User: The target is a uronate isomerase from Vibrio, possibly just one domain of it.

Target sequence: MTLNNTRVRELLIKMAYHRQTCLPLVDPHSHMNIARSAYRFVKIEKVMIKKMVDLFFDQNGDDFIAEHANKTGIATLGNYKEMHFMNAQLLNELKQLLRELDDANLTALISYWVAALQVENDELEKHLPQGE

Starting minibinder: SLEYLRDEIEEFMEEAKKTGDKKVIKQAKEVEKLFEKIMGKPKPSLKEVLHLARKAYIVAVKIEDILEEQEQ

Backbone model:
């Protein structure tokens, strides 16, 4: 593995922050497709953080998330359009990380979560308010 | 390792079979064949791997939805 562990840690911190800013939009019990897709995105993000923190740093993922949750200010996303945009930026960074991996098995493992996040962001996009 | 990925595919196929849904089981078998094709290469492209991952996730969501409905 030739990937810089500092860069991986920085990306996971961004993911934990991103997840926290999205939480006001998440409703697991909503009948709205957009809210369900937002919930699944955040759920996958949590799983990915926990797995990658364990895999790369042999650290407890729940502790990692808790440590970085208290470092965000009052920043929260106000609507699903903002969430879609921020999700897309995160996905671009994750795909760049995948291009840097040199281990086919690790690439395949991480690619599953990246593809899952992309699917849910595509679903979120489908339900955004029309051109307004 | 490859052994870890094969364990994940085996679990995926077991979950599909639990649904009893022939369409979903067929879709899962198509994903398994694609996995063998792409991951059998010495150096699969990222595009191919992401394509496989996307198909696998879509089927996994269908499996999860069906199994959750059956538990109600």
């Amino acid at each position: 593995m030739t990937l810089n562990n500092t860069r991986v840690r920085e990306l996971l911190i961004k993911m934990a922050y991103h997840r926290q800013t999205c939480l006001p939009l998440v409703d697991p019990h909503s009948h709205m497709n957009i809210a369900r897709s937002a919930y699944r995105f955040v759920k996958i993000e949590k799983v990915m953080i926990k797995k990658m923190v364990d895999l790369f740093f042999d650290q407890n993922g729940d502790d990692f998330i808790a440590e970085h949750a208290n470092k965000t200010g009052i920043a929260t996303l106000g609507n699903y359009k903002e969430m879609h945009f921020m999700n897309a930026q995160l996905l671009n960074e994750l795909k760049q990380l995948l291009r840097e991996l040199d281990d086919a098995n690790l690439t395949a493992l991480i690619s599953y979560w990246v593809a899952a996040l992309q699917v849910e962001n595509d679903e979120l996009e489908k339900h955004l308010p029309q051109g307004e | 390792s490859l052994e870890y990925l094969r364990d994940e595919i085996e679990e995926f196929m077991e979950e599909a079979k639990k649904t009893g849904d022939k369409k979903v089981i067929k879709q899962a078998k198509e994903v398994e064949k694609l996995f063998e094709k792409i991951m059998g290469k010495p150096k699969p492209s990222l595009k191919e791997v992401l394509h496989l991952a996307r198909k696998a996730y879509i089927v996994a969501v269908k499996i999860e939805d069906i199994l959750e409905e059956q538990e109600q």

How does this design sit on the target?

Advisor: It binds mainly through helix 3 in the prediction. Binder L46 rests on target L98 and R99, L50 and A53 on S111, and A56 on Y112. Binder Y57 lies against target I44, Y112, A116, V119 and E120, hydrogen-bonding to E120. Binder R54 and D65 form salt bridges with target D122 and R40, respectively. From helix 1, Y4 meets target L109, and L5 meets N105 and A108. All structures and binding effects here are computed, not measured.

User: Does the R54M/Y57N candidate outperform the starting design?

Advisor: No, it is predicted to bind far worse, with no reliable pose. Methionine cannot keep the salt bridge to target D122, and asparagine is too small to cover the tyrosine's patch around target I44 and V119. Either loss could be responsible.

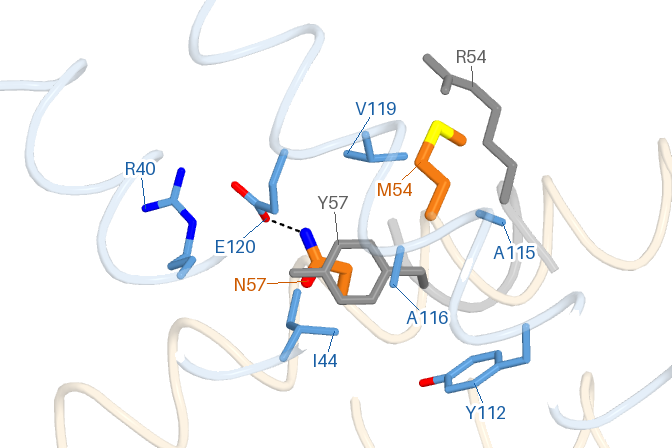
R54M/Y57N near target I44, Y112, V119 and E120, with old side chains gray, new ones orange and target residues blue. Throughout, dashed lines are the polar contacts of just the one model drawn; the text counts only contacts that most of the models share.

User: Where does A53V/D65E land relative to the running best?

Advisor: Far below it in predicted binding, and the model cannot place it confidently. Valine may crowd the spot where alanine meets target S111. Glutamate keeps the charge that pairs with target R40, though with a longer reach.

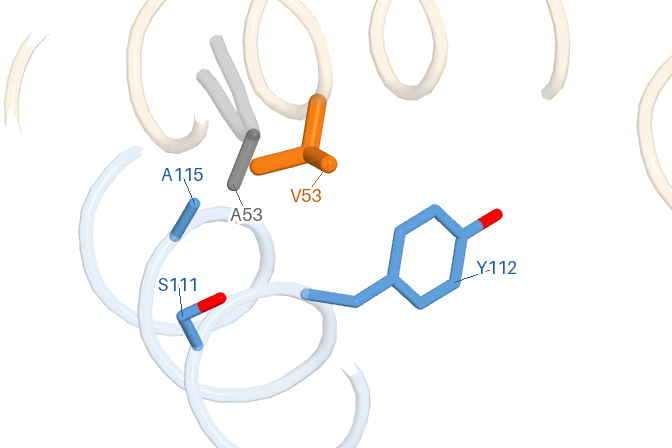
A53V beside target S111, Y112 and A115.

User: Does E3K/A53S help or hurt?

Advisor: It helps predicted binding and becomes the running best. Position 3 has no stable target contact as either residue. Binder A53 touches target S111, whereas S53 sits against Y112 and hydrogen-bonds to its backbone. A hydroxyl with little added bulk plausibly explains the gain, though the charge reversal may contribute.

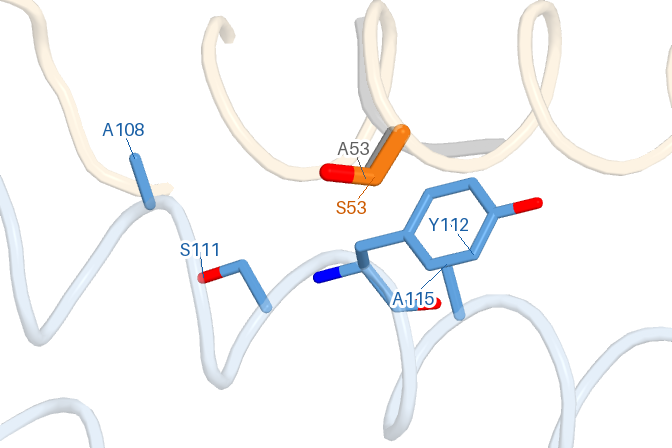
A53S among target A108, S111, Y112 and A115.

User: After S53P/A60L, does binding go down?

Advisor: Yes, the prediction drops sharply and gives no dependable pose. Proline removes the hydrogen bond to target Y112 and tends to disrupt helices. Binder A60 only grazes Y112, and there may be no room for leucine.

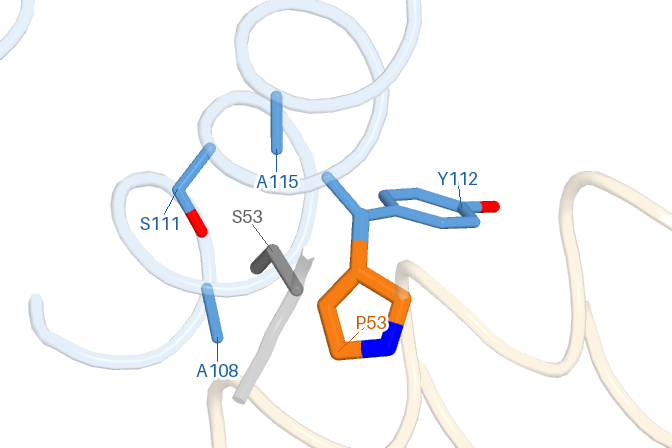
S53P beside target S111, Y112 and A115.

User: Does S53T/Y57F outperform the running best?

Advisor: No, it is predicted to do far worse, without a credible pose. Threonine keeps a hydroxyl but adds a branch close to target Y112. Phenylalanine keeps the ring but cannot hydrogen-bond to target E120. At least one of these modest changes seems poorly tolerated.

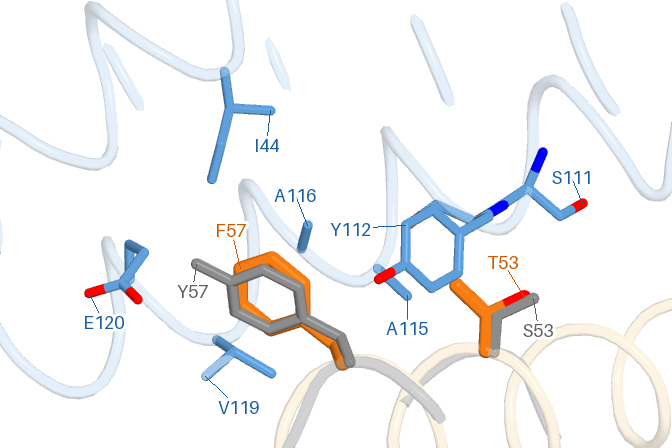
S53T/Y57F laid onto the earlier design's pose, near target S111, Y112 and E120.

User: Where does S1Y/L46N land?

Advisor: Far below the running best in the prediction. Binder S1 has a backbone hydrogen bond to target N105, while Y1 lies against L55, D103, N105 and L106, and binder L2 also reaches N105. In helix 3, however, N46 only brushes the target L98 and R99 that leucine covers. Losing that hydrophobic contact may outweigh the additions.

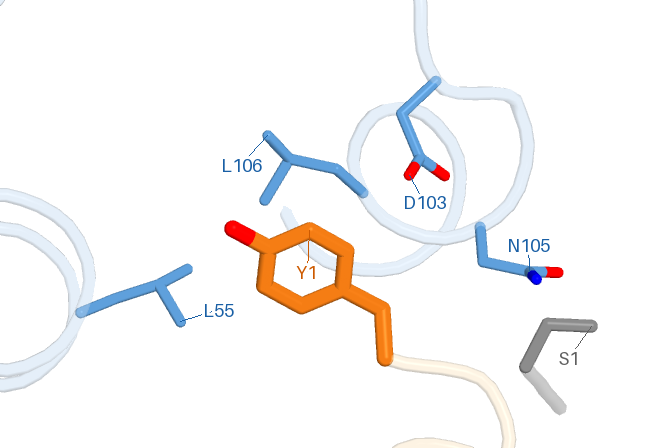
S1Y near target L55, D103, N105 and L106, with the old binder laid onto the new pose.

User: Does F12I/V61A help or hurt?

Advisor: It helps in the model, so these substitutions join E3K/A53S in the running best. Binder F12 has no lasting contact, and I12 just skims target Y112. V61 grazes target R40 and E120, whereas A61 makes a backbone hydrogen bond to R40, perhaps because the smaller residue allows a closer approach.

Helix 1 also rearranges its contacts. Binder L2 gains target A108, Y4 gains N105 and E8 gains Y112, while L5 trades A108 for Y112. Binder V49's packing on A108 and S1's bond to N105 are lost. Neither substitution can take sole credit.

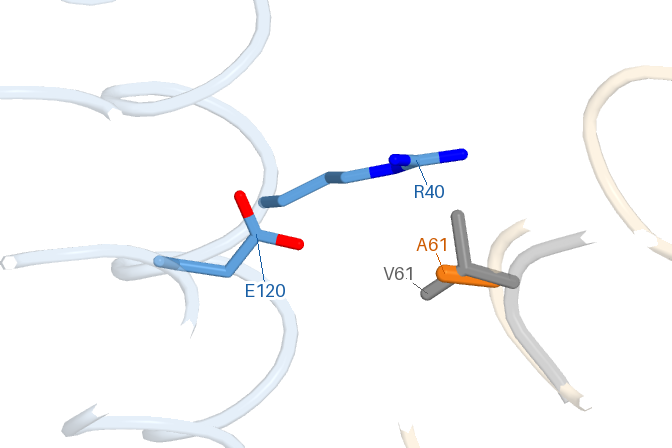
V61A beside target R40 and E120.

User: Does binding fall after L5Q/E64Y?

Advisor: Yes, predicted binding falls steeply. In the running best, binder E64 forms salt bridges with target R40 and K43, but neutral tyrosine hardly reaches K43. Polar Q5 sits on target A108 instead of Y112, and binder A61 loses its bond to R40. Both charge pairing and hydrophobic packing appear to suffer.

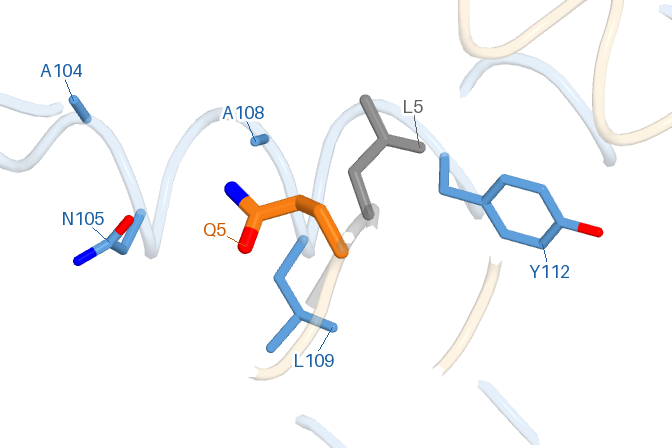
L5Q near target N105, A108, L109 and Y112.

User: Does L5R/D65V outperform the running best?

Advisor: No, it is expected to underperform by a wide margin. Binder D65 pairs with target R36 and R40, while valine makes no consistent contact. R5 moves to target A108, leaving Y112, which binder E8 also loses. Removing an acid from beside the arginines is a likely cost, as is replacing leucine with a charged residue.

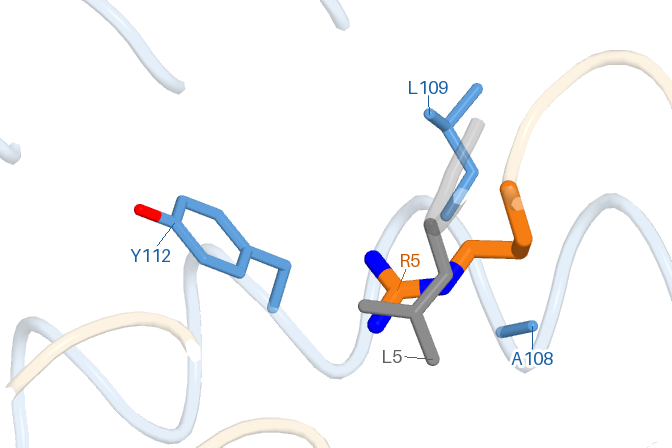
L5R beside target A108, L109 and Y112.

User: Where does L2I/E64R land?

Advisor: Below the running best in predicted binding. Binder L2 rests on target A104 and A108, whereas I2 only brushes N105. R64 replaces the salt bridges to target R40 and K43 with a positive charge near R40, which probably repels it.

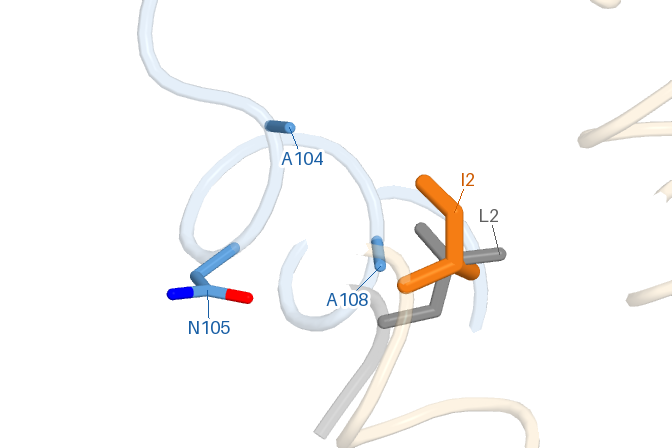
L2I near target A104, N105 and A108.

User: Does V49A/A56N help or hurt?

Advisor: It hurts badly in the prediction. Binder V49 lightly touches target A108 and S111, and alanine keeps only the latter. N56 still lies on target Y112, but binder L2 loses A108 and A61 its bond to R40. These changes do not clearly explain so large a drop, though a bigger polar residue may fit poorly against the ring.

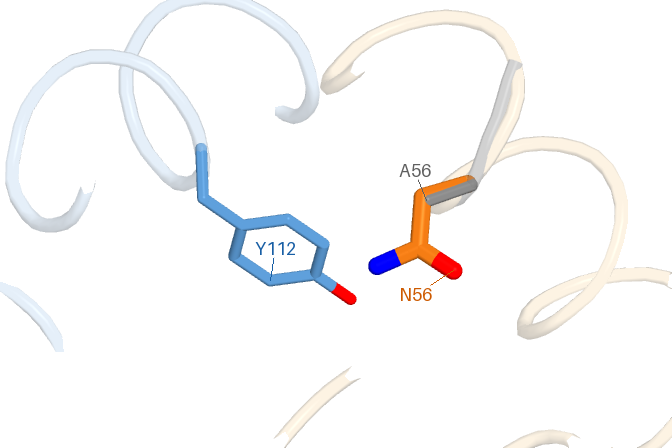
A56N against target Y112.

User: Does binding go down with L5I/E8Q?

Advisor: Yes, the model has it going down. Q8 keeps glutamate's contact with target Y112, but I5 shifts from Y112 to A108. Binder S1 and L2 gain backbone bonds to target N105, while A61 and E64 lose their links to R40. Isoleucine is just as hydrophobic as leucine, so shape may matter here.

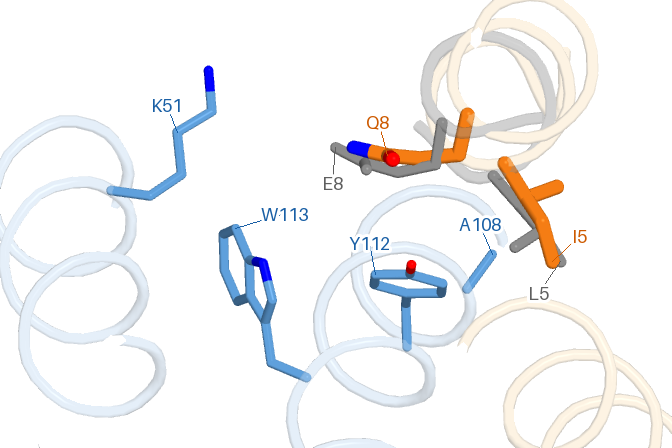
L5I/E8Q near target K51, A108, Y112 and W113.

User: Does S53A/Y57R outperform the running best?

Advisor: No, it is predicted to fall far short. Alanine still meets target Y112, as serine does, and the starting design accommodates it, so suspicion falls more on R57. That residue hydrogen-bonds to target Y112 and touches A116, but gives up I44, V119 and E120. A flexible, charged chain seems a poor replacement for the broad ring.

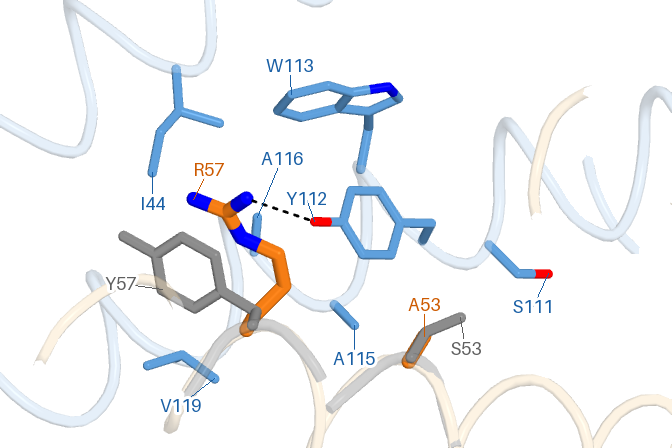
S53A/Y57R near target I44, Y112, A116 and V119.

User: Where does L50Q/S53L land?

Advisor: Far below the running best, with no trustworthy predicted pose. Glutamine puts a polar group where leucine lies on target S111. L53 is much bulkier than the serine against target Y112 and may hold the helices apart.

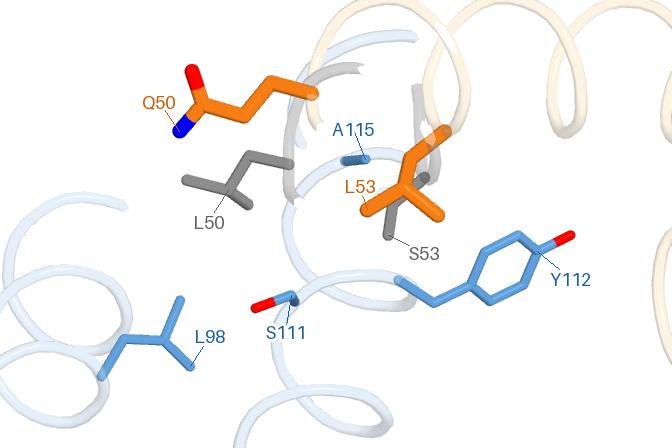
L50Q/S53L near target L98, S111, Y112 and A115.

User: Does L46S/A61Y help or hurt?

Advisor: It hurts predicted binding greatly. S46 leaves target L98 and R99 and only skims T107 and S111. Y61 lies against target R40 and E123 in place of alanine's backbone bond, while binder E64 loses R40 and I58 loses V119. As with L46N, a smaller polar residue seems unable to do leucine's job, and the tyrosine's bulk may add to the damage.

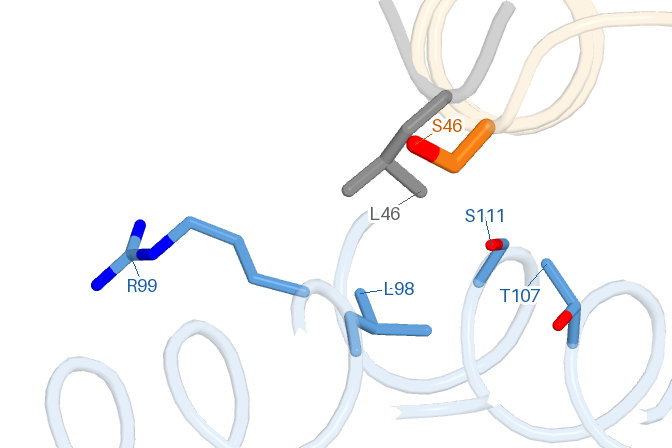
L46S near target L98, R99, T107 and S111.

User: Does binding drop after E8N/Y57K?

Advisor: Yes, it drops heavily in the model, which finds no convincing pose. Asparagine shortens the side chain that reaches target Y112. Lysine could in principle pair with target E120, but lacks a ring to cover the neighboring hydrophobic surface.

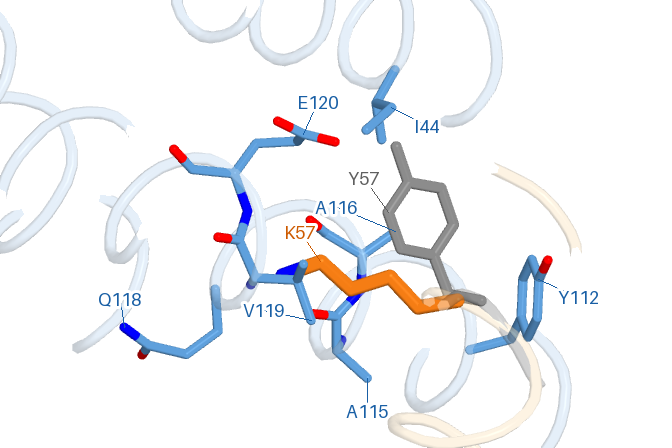
Y57K laid onto the earlier design's pose, near target I44, Y112, V119 and E120.

User: Does Y57M/E68Q outperform the running best?

Advisor: No, it is predicted to bind far worse, and the pose shifts. M57 keeps target I44 and A116 and picks up V47 and W113, but leaves Y112, V119 and E120. Q68 exchanges a salt bridge with target R36 for a hydrogen bond to target K46, and binder L46 comes off L98 and R99. Hydrophobicity alone at position 57 may not hold the helix in place.

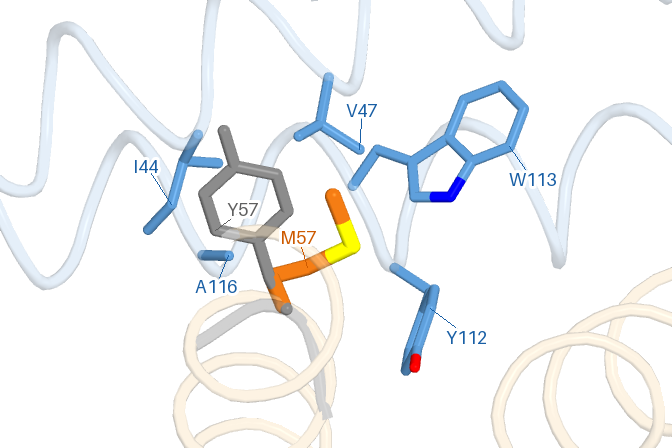
Y57M near target I44, V47, W113 and A116, with the old binder laid onto the new pose.

User: Which design is best overall?

Advisor: The one carrying E3K/F12I/A53S/V61A. It is predicted to bind far better than the start, with a confidently modelled interface.

Final sequence: SLKYLRDEIEEIMEEAKKTGDKKVIKQAKEVEKLFEKIMGKPKPSLKEVLHLSRKAYIVAAKIEDILEEQEQ

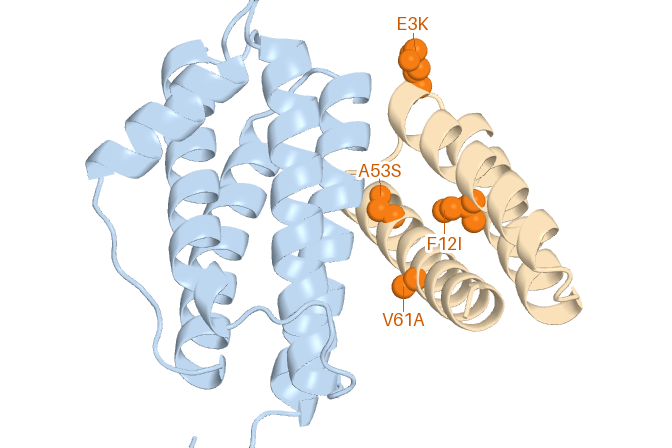
The final complex, with the target pale blue, the binder pale orange and the side chains that differ from the start as orange spheres.

User: What does this target want from a binder?

Advisor: Substitutions come in pairs, so preferences at single positions are inferences. The predictions favor tyrosine at binder position 57, covering target I44, Y112, A116 and V119 and hydrogen-bonding to E120. Around it they favor small residues: serine at 53 and alanine at 56 against target Y112, and alanine at 61 beside R40.

They also favor leucine at binder 46 on target L98 and R99, at 50 on S111, at 2 on A104 and A108, and at 5 on Y112, with binder Y4 and E8 extending helix 1's contact. Charges should be complementary, with binder E64, D65 and E68 facing the target's basic patch of R36, R40 and K43, and binder R54 facing D122.

The predictions argue against replacing Y57, putting bulk, branching or proline at 53, making the interface leucines polar, and neutralizing or reversing the acids that face the basic patch.